# Antibody substitutions against an acyl carrier protein from Myxococcia

The target was an acyl carrier protein from Myxococcia: MHTDEQIITLFKEAVKEVDTGTKVGDVTMATELSSLGLDSVMTMEVIGVMEEKLNIRFPDEDLATIKRMGDLAGLVRKLS

The starting antibody Fv, numbered sequentially along each chain, was: VH: QVQLVQSGAEVKKPGSSVKVSCKASGYTFSAYASHWVRQAPGQGLEWMGWIIPFADMTQYNEKFKGRVTITADKSTSTAYMELSSLRSEDTAVYYCARLTNKDGYWGQGTTVTVSS VL: DIQMTQSPSSLSASVGDRVTITCKASQNIDNRLAWYQQKPGKAPKSLISSATTLQSGVPSRFSGSGSGTDFTLTISSLQPEDFATYFCQQQVSGKWTFGQGTKVEIK

Predicted structure:
Amino acid sequence: MHTDEQIITLFKEAVKEVDTGTKVGDVTMATELSSLGLDSVMTMEVIGVMEEKLNIRFPDEDLATIKRMGDLAGLVRKLS
Amino acid sequence: QVQLVQSGAEVKKPGSSVKVSCKASGYTFSAYASHWVRQAPGQGLEWMGWIIPFADMTQYNEKFKGRVTITADKSTSTAYMELSSLRSEDTAVYYCARLTNKDGYWGQGTTVTVSS
Amino acid sequence: DIQMTQSPSSLSASVGDRVTITCKASQNIDNRLAWYQQKPGKAPKSLISSATTLQSGVPSRFSGSGSGTDFTLTISSLQPEDFATYFCQQQVSGKWTFGQGTKVEIK
């Protein structure tokens, strides 16, 4: 079972790989991804990096449901 | 060049444990999952689990849950797999691998023989 | 969990034959399928990623096709070095599963 902290750590690392200049602050499961200074293209790139690191593939219909960090974490757990 | 070098062959008695090491080089070890896969004589490949060292994040095949522990030492770029309560059916070659959606690199394999 | 079923489990063929191996996933995995070749006593070797992408150094006689649930590895003209066991693997779920393998033997 992956913890919230583990998933957030991977997410932050993925953000750095997409844009080294973007620093995300405190992130919780309630954090809206739109609040982190990422546009929609960057957000999909970050998710793609997470897919590579975890060696998983999020279905397109599930990607459309992601609004908060908790939504992303839920999908990671579902596919893990 | 990616390289995964595993520890040597082991002969074990039922009920004991084995710990296999896998030293990685040629890539950023902590950033990628290290997988463990085993193959019993004449059988197919069986995934055991993985670790991503950066987040200390692990996933296990439920078949082995409770008997397998996968760890990593980032300072030595080495992954470990420990399998406890060994049975004769655990006789297999154990591989570590760095597998992604683009490529795959495998260690040379470690033969573990469990016999009374 | 995603089950991967290969067929056939073994086949006999002659040098020069066209060989086809299939792999069926229990659910949609898009193109997230890899193929591996394994010779006796050796670790597996990556052949194909993403269902169709040949890995560096893999001869062009190897090709992969398919998406969704049904995938095929084809060897267009079998060579002596191709006698081996072939495995498919899904890469959609973090809980990886392999097909049971297809042994290609000399006739």

Every structure and outcome described here was predicted by computation rather than measured.

## Serine in place of heavy-chain Thr100

The first variant put serine in place of heavy-chain Thr100, a CDR-H3 residue that only grazed the target's Asn55. The substitution was predicted to be tolerated, with no gain, and the starting design remained the running best. Serine brushed Glu52 and Asn55 of the target, and heavy-chain Ile52 picked up a contact with the target's Lys53. The methyl group of threonine apparently contributed little.

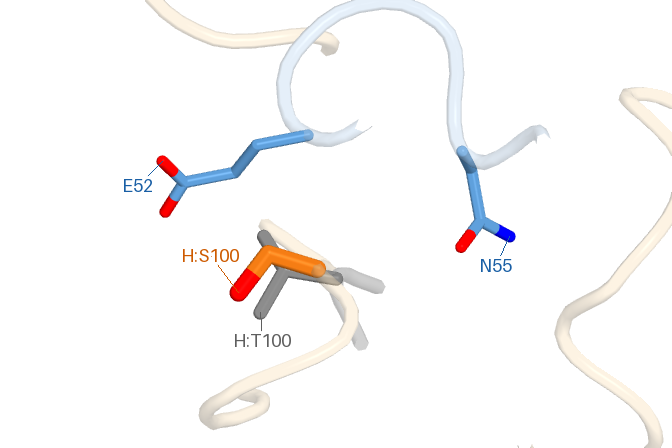
Serine in place of heavy-chain Thr100 near the target's Glu52 and Asn55, with the old side chain gray, the new one orange and target residues blue. Only one of the repeated predictions is pictured each time, with dashes for its possible hydrogen bonds; only those that persist from model to model count as bonds in the text.

## Tyrosine in place of light-chain Asp30

Light-chain Asp30, in CDR-L1, had no consistent contact with the target. Tyrosine in its place was expected to enhance affinity, and this variant became the running best. The tyrosine lay against the target's Arg57, Pro59 and Asp60 and hydrogen-bonded to the Asp60 backbone, while light-chain Arg32 gained a salt bridge to the target's Glu51. Aromatic rings pair well with proline and arginine, and the longer side chain probably helped by reaching surface that aspartate had left unused.

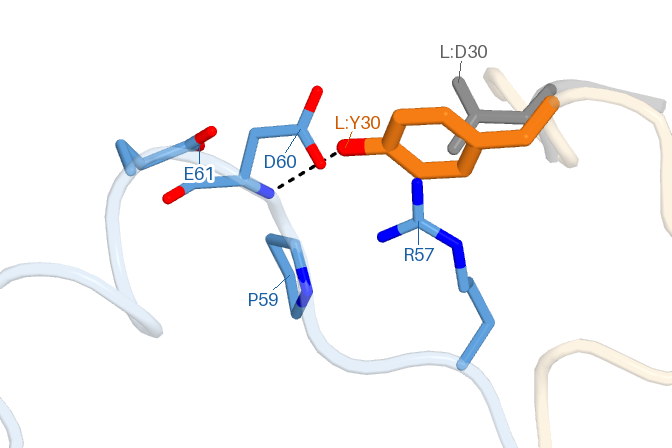
Tyrosine in place of light-chain Asp30, with the target's Arg57, Pro59, Asp60 and Glu61.

## Serine in place of heavy-chain Ala31

In CDR-H1, heavy-chain Ala31 formed a hydrogen bond through its backbone to the target's Lys53. The variant with serine in its place ranked better and was carried forward. Serine kept the same bond and added no evident interaction, so the contacts did not explain the gain.

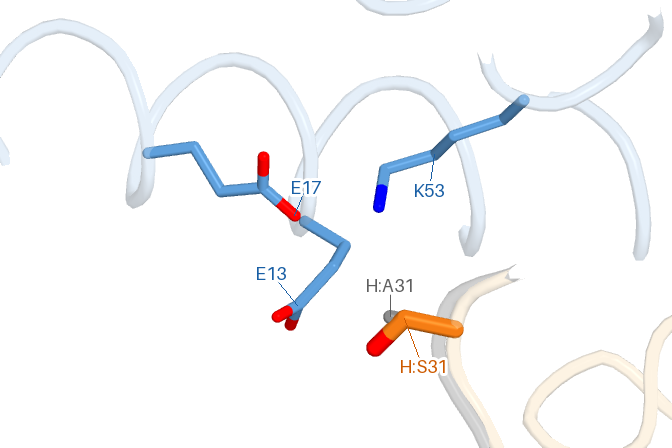
Serine in place of heavy-chain Ala31, with the target's Glu13, Glu17 and Lys53.

## Histidine in place of heavy-chain Phe54, leucine in place of light-chain Tyr30

This variant combined histidine in place of heavy-chain Phe54, which rested on the target's Thr9 and Glu13 from CDR-H2, with leucine in place of light-chain Tyr30, which spanned the target's Arg57, Pro59 and Asp60. The predicted effect was negative, and neither was kept.

Histidine retained the partners of phenylalanine, whereas leucine touched only Arg57. The salt bridge from light-chain Arg32 to the target's Glu51 disappeared, as did packing by heavy-chain Thr100 and light-chain Val92. Leucine's shorter reach and lack of a hydroxyl were plausible causes, although the two substitutions were not separated.

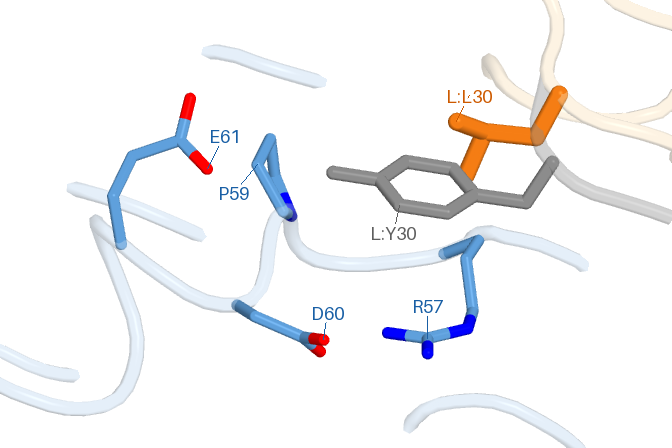
Leucine in place of light-chain Tyr30, with the target's Arg57, Pro59, Asp60 and Glu61.

## Tyrosine in place of light-chain Val92

Light-chain Val92, in CDR-L3, lay against the target's Arg57 and shared a backbone-to-backbone hydrogen bond with it. Tyrosine in its place was predicted to be severely damaging, and the running best stood. The ring reached the target's Leu79, but the antibody shifted and position 92 lost hold of Arg57. Light-chain Tyr30 lost its Arg57 contact and Asp60 bond, and heavy-chain Ala55 left the target's Leu10. With the surrounding residues as they then were, the ring seemingly could not fit without displacing the antibody.

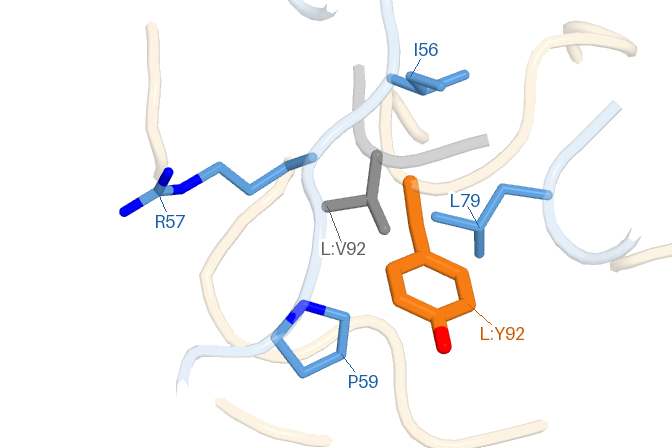
Tyrosine in place of light-chain Val92, with the target's Ile56, Arg57, Pro59 and Leu79.

## Arginine in place of heavy-chain Ser31

Arginine was tried in place of heavy-chain Ser31, whose backbone bonded to the target's Lys53. The variant ranked far worse and was dropped. No reliable binding arrangement emerged, so its contacts could not be read. Crowding or repulsion by Lys53 may have been responsible.

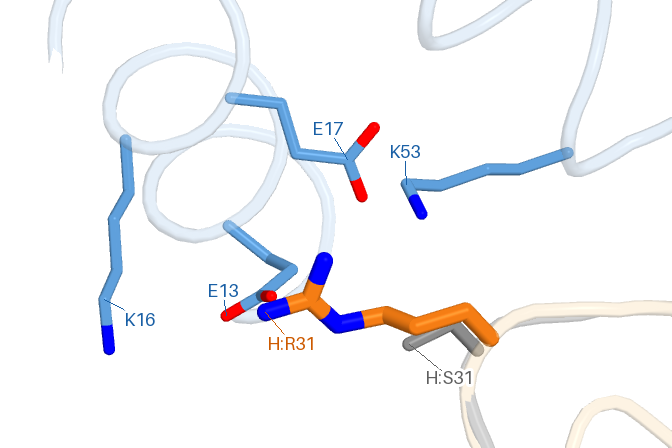
Arginine in place of heavy-chain Ser31, overlaid on the earlier design's pose, with the target's Glu13, Lys16, Glu17 and Lys53.

## Aspartate in place of heavy-chain Ser31

Aspartate in place of the same heavy-chain Ser31 brought the opposite charge to the residue bonded to the target's Lys53. It was expected to reduce affinity sharply, and serine stayed. Again the placement of the antibody was uncertain. Since both charges fared badly, the site, near the target's Glu13 as well as Lys53, probably preferred a small neutral residue.

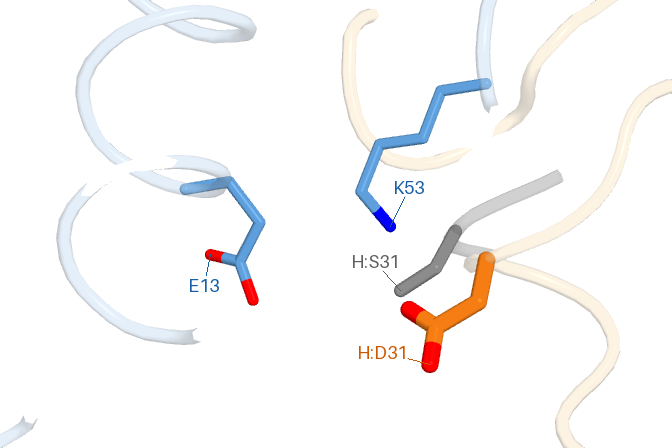
Aspartate in place of heavy-chain Ser31, with the target's Glu13 and Lys53.

## Serine in place of heavy-chain Phe54, asparagine in place of light-chain Ser93

Serine went in place of heavy-chain Phe54, which covered the target's Thr9 and Glu13. Alongside it, asparagine went in place of light-chain Ser93, by then only in faint contact with the target's Asn55, Ile56 and Leu79. The predicted effect was strongly positive, and the pair entered the running best.

Serine hydrogen-bonded to Glu13, and the backbone of the new asparagine paired with that of Asn55. Heavy-chain Tyr32 gained packing and a hydrogen bond with the target's Glu17, and the heavy-chain Ala55 backbone bonded to the target's Gln6. In exchange, heavy-chain Ile52 and Met57 left the target's Leu54, and light-chain Tyr30 lost its Asp60 bond. A polar residue may have suited the glutamate better than a hydrophobic ring, but neither substitution could be credited alone.

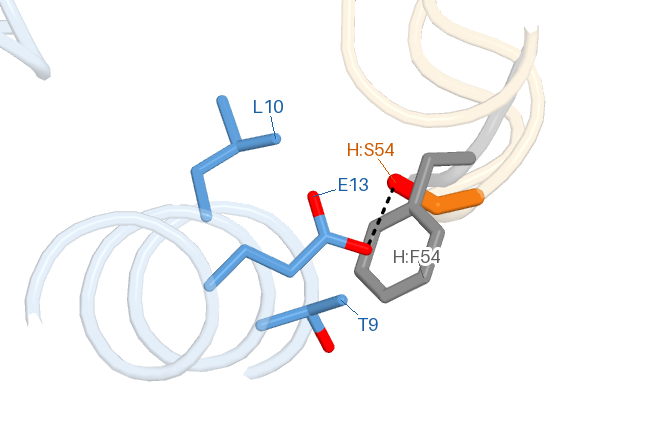
Serine in place of heavy-chain Phe54, with the target's Thr9, Leu10 and Glu13.

## Aspartate in place of light-chain Tyr30

Light-chain Tyr30 now leaned only on the target's Arg57. With aspartate back in its place, the variant ranked about the same, and tyrosine was retained. Aspartate both touched Arg57 and formed a salt bridge with it, while light-chain Trp96 lost a hydrogen bond to the target's Asn55. Charge pairing could apparently stand in for a ring that no longer engaged Pro59 and Asp60.

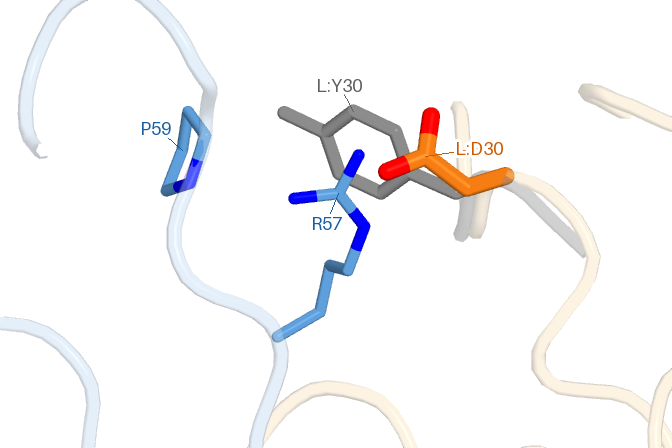
Aspartate in place of light-chain Tyr30, with the target's Arg57 and Pro59.

## Methionine in place of heavy-chain Leu99, arginine in place of light-chain Tyr30

This variant had methionine in place of heavy-chain Leu99, whose backbone in CDR-H3 bonded to the target's Asn55, and arginine in place of light-chain Tyr30, beside the target's Arg57. Together they were predicted to be damaging and were set aside.

Methionine preserved the backbone bond. Arginine formed a salt bridge with the target's Asp60 but also brought its positive charge close to Arg57. Heavy-chain Trp50 lost contact with the target's His2, and light-chain Trp96 lost its Asn55 bond. Repulsion may have outweighed the salt bridge, though methionine could also have contributed.

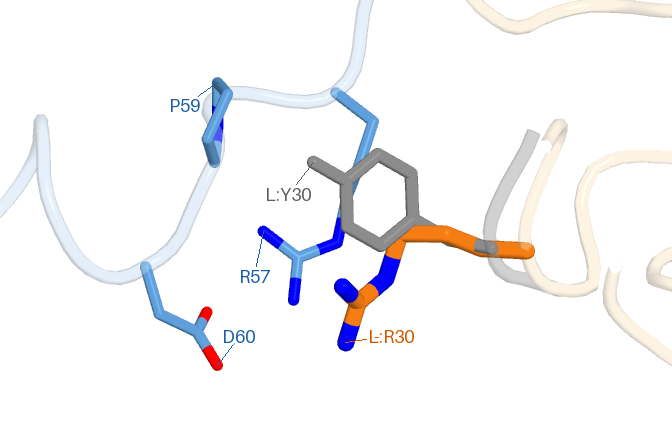
Arginine in place of light-chain Tyr30, with the target's Arg57, Pro59 and Asp60.

## Tryptophan in place of heavy-chain Tyr32, tyrosine in place of light-chain Val92, isoleucine in place of light-chain Trp96

Tryptophan went in place of heavy-chain Tyr32, which bonded to the target's Glu17 and lay against Glu17, Glu52 and Lys53. Tyrosine went in place of light-chain Val92, the backbone partner of the target's Arg57. Isoleucine went in place of light-chain Trp96, which touched and bonded to the target's Asn55. The combination was expected to enhance affinity and became the running best.

Tryptophan kept Glu52 and Lys53 but gave up Glu17, and isoleucine made no lasting contact. This time tyrosine at position 92 preserved the backbone bond while resting on both Arg57 and Leu79 of the target. Hydrogen bonds appeared from heavy-chain Gln59 to the target's His2, from light-chain Gln91 to Asn55 and from light-chain Tyr30 to the Asp60 backbone. Removing bulky Trp96, or the earlier change at light-chain position 93, may have let CDR-L3 accommodate the ring, but no variant isolated the cause.

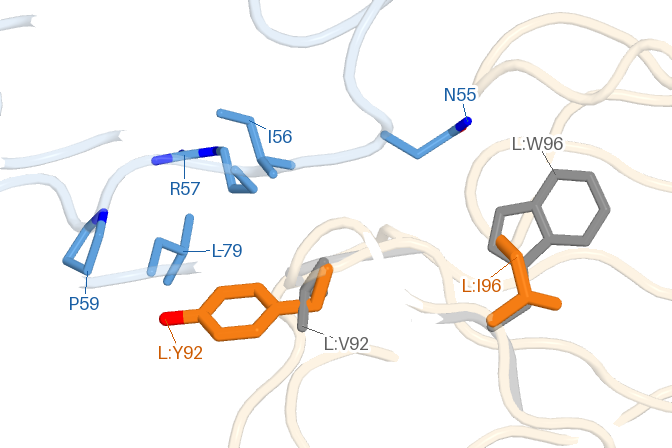
Tyrosine in place of light-chain Val92 and isoleucine in place of light-chain Trp96, with the target's Asn55, Ile56, Arg57, Pro59 and Leu79.

## Valine in place of heavy-chain Thr58

Heavy-chain Thr58, in CDR-H2, made only glancing contact with the target's His2. Valine in its place had a neutral predicted effect and was not adopted. The contact stayed marginal, suggesting that the hydroxyl mattered little.

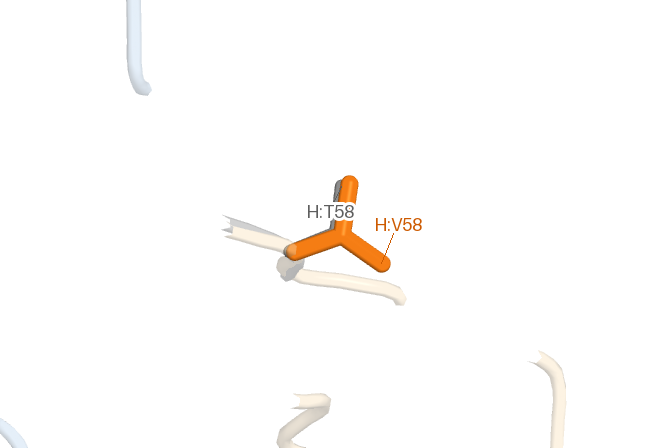
Valine in place of heavy-chain Thr58, with no target residue near enough to be drawn.

## Glutamine in place of heavy-chain Ser54

Heavy-chain Ser54 hydrogen-bonded to the target's Glu13. Glutamine in its place was predicted to be tolerated, leaving the running best unchanged. It lay against Glu13 without bonding to it, which implied that the serine's hydrogen bond was replaceable.

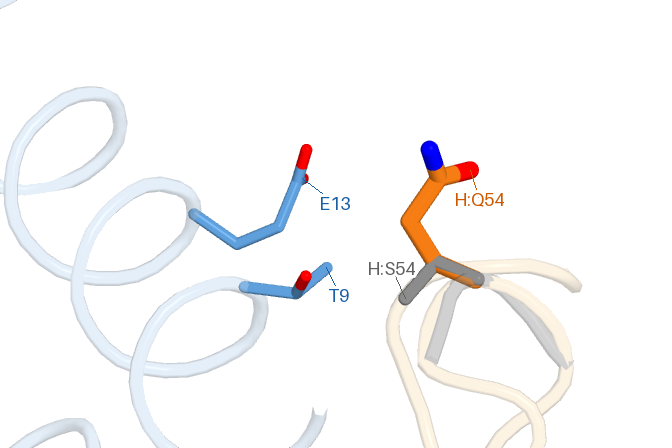
Glutamine in place of heavy-chain Ser54, with the target's Thr9 and Glu13.

## Lysine in place of light-chain Gly94

In CDR-L3, the backbone of light-chain Gly94 paired with that of the target's Asn55. With lysine in its place the variant ranked far worse, so glycine remained.

Lysine bonded to the target's His2 and Ser80 and touched Leu54, Ile56 and Ser80. However, the backbone pairing vanished, along with the bonds from heavy-chain His35 and light-chain Gln91 to Asn55 and from heavy-chain Gln59 to His2. Glycine's small size and conformational freedom probably let the loop close around Asn55, an arrangement that the new contacts could not replace.

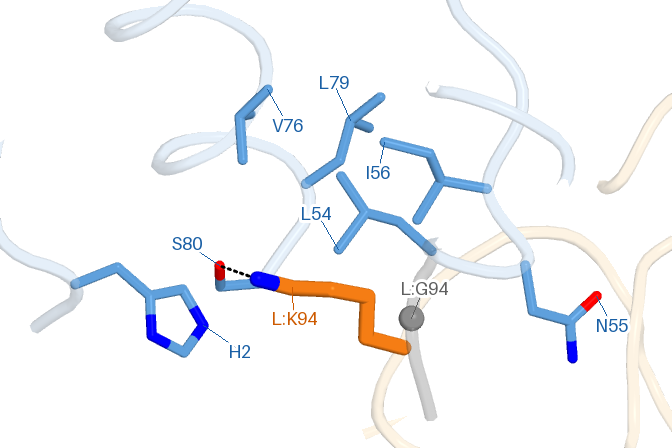
Lysine in place of light-chain Gly94, with the target's His2, Leu54, Asn55, Ile56, Val76, Leu79 and Ser80.

## Serine in place of heavy-chain Thr58

Serine was tried in place of heavy-chain Thr58, at the fringe of the target's His2. Affinity was expected to stay about the same, and threonine was kept. Serine also just skimmed His2, and neighboring heavy-chain Gln59 lost its bond to that residue, suggesting that this edge of the interface counted for little.

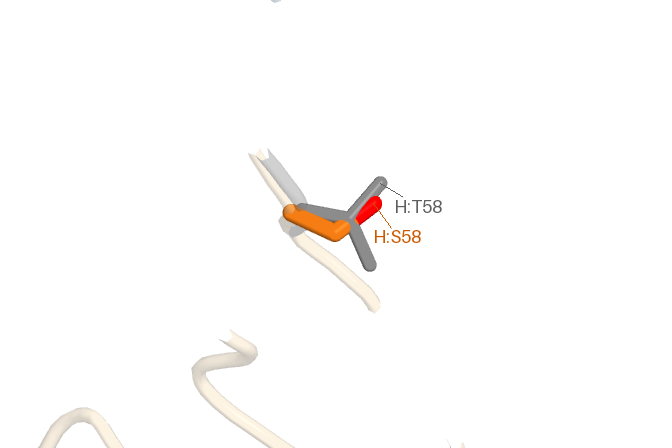
Serine in place of heavy-chain Thr58, with no target residue within drawing range.

## The final design

The best design overall carried heavy-chain Ser31, Trp32 and Ser54 and light-chain Tyr30, Tyr92, Asn93 and Ile96. It ranked far better than the start, and its interface was predicted with confidence.

Its sequence was: VH: QVQLVQSGAEVKKPGSSVKVSCKASGYTFSSWASHWVRQAPGQGLEWMGWIIPSADMTQYNEKFKGRVTITADKSTSTAYMELSSLRSEDTAVYYCARLTNKDGYWGQGTTVTVSS VL: DIQMTQSPSSLSASVGDRVTITCKASQNIYNRLAWYQQKPGKAPKSLISSATTLQSGVPSRFSGSGSGTDFTLTISSLQPEDFATYFCQQQYNGKITFGQGTKVEIK

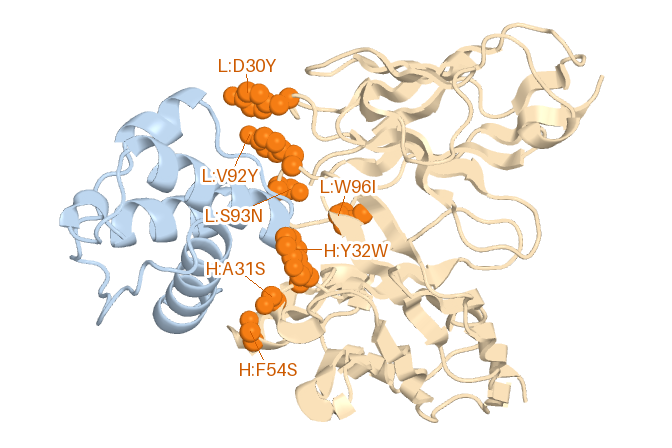
The whole final complex, with the target pale blue, the antibody pale orange and side chains that differ from the start as orange spheres.

## What the predictions favored

The predictions favored a binder centered on the target's loop from Asn55 to Pro59. Asn55 was held by hydrogen bonds from heavy-chain His35, light-chain Gln91 and the backbones of heavy-chain Leu99 and light-chain Gly94. The target's Arg57 paired with the backbone of light-chain position 92, where tyrosine fitted only in the company of other substitutions. Light-chain position 30 suited tyrosine, or aspartate in one setting, and light-chain Arg32 supplied a positive charge for the target's Glu51.

On the flanking helices, the favored design set hydrophobic heavy-chain Trp50, Ile52 and Met57 against the target's Leu54, Leu10 and Ile7. It met the target's Glu52 and Lys53 with aromatic heavy-chain Trp32, and paired heavy-chain Lys102 with Glu52. Heavy-chain position 31 favored small, neutral serine, and position 54 accepted polar serine or glutamine, while the conservative substitutions at heavy-chain positions 58 and 100 made little difference.

The predictions argued against either charge at heavy-chain position 31, a long side chain at light-chain position 94 and, less certainly, leucine or arginine at light-chain position 30. Above all, they disfavored new side-chain contacts gained at the expense of backbone pairing with the target's Asn55 and Arg57.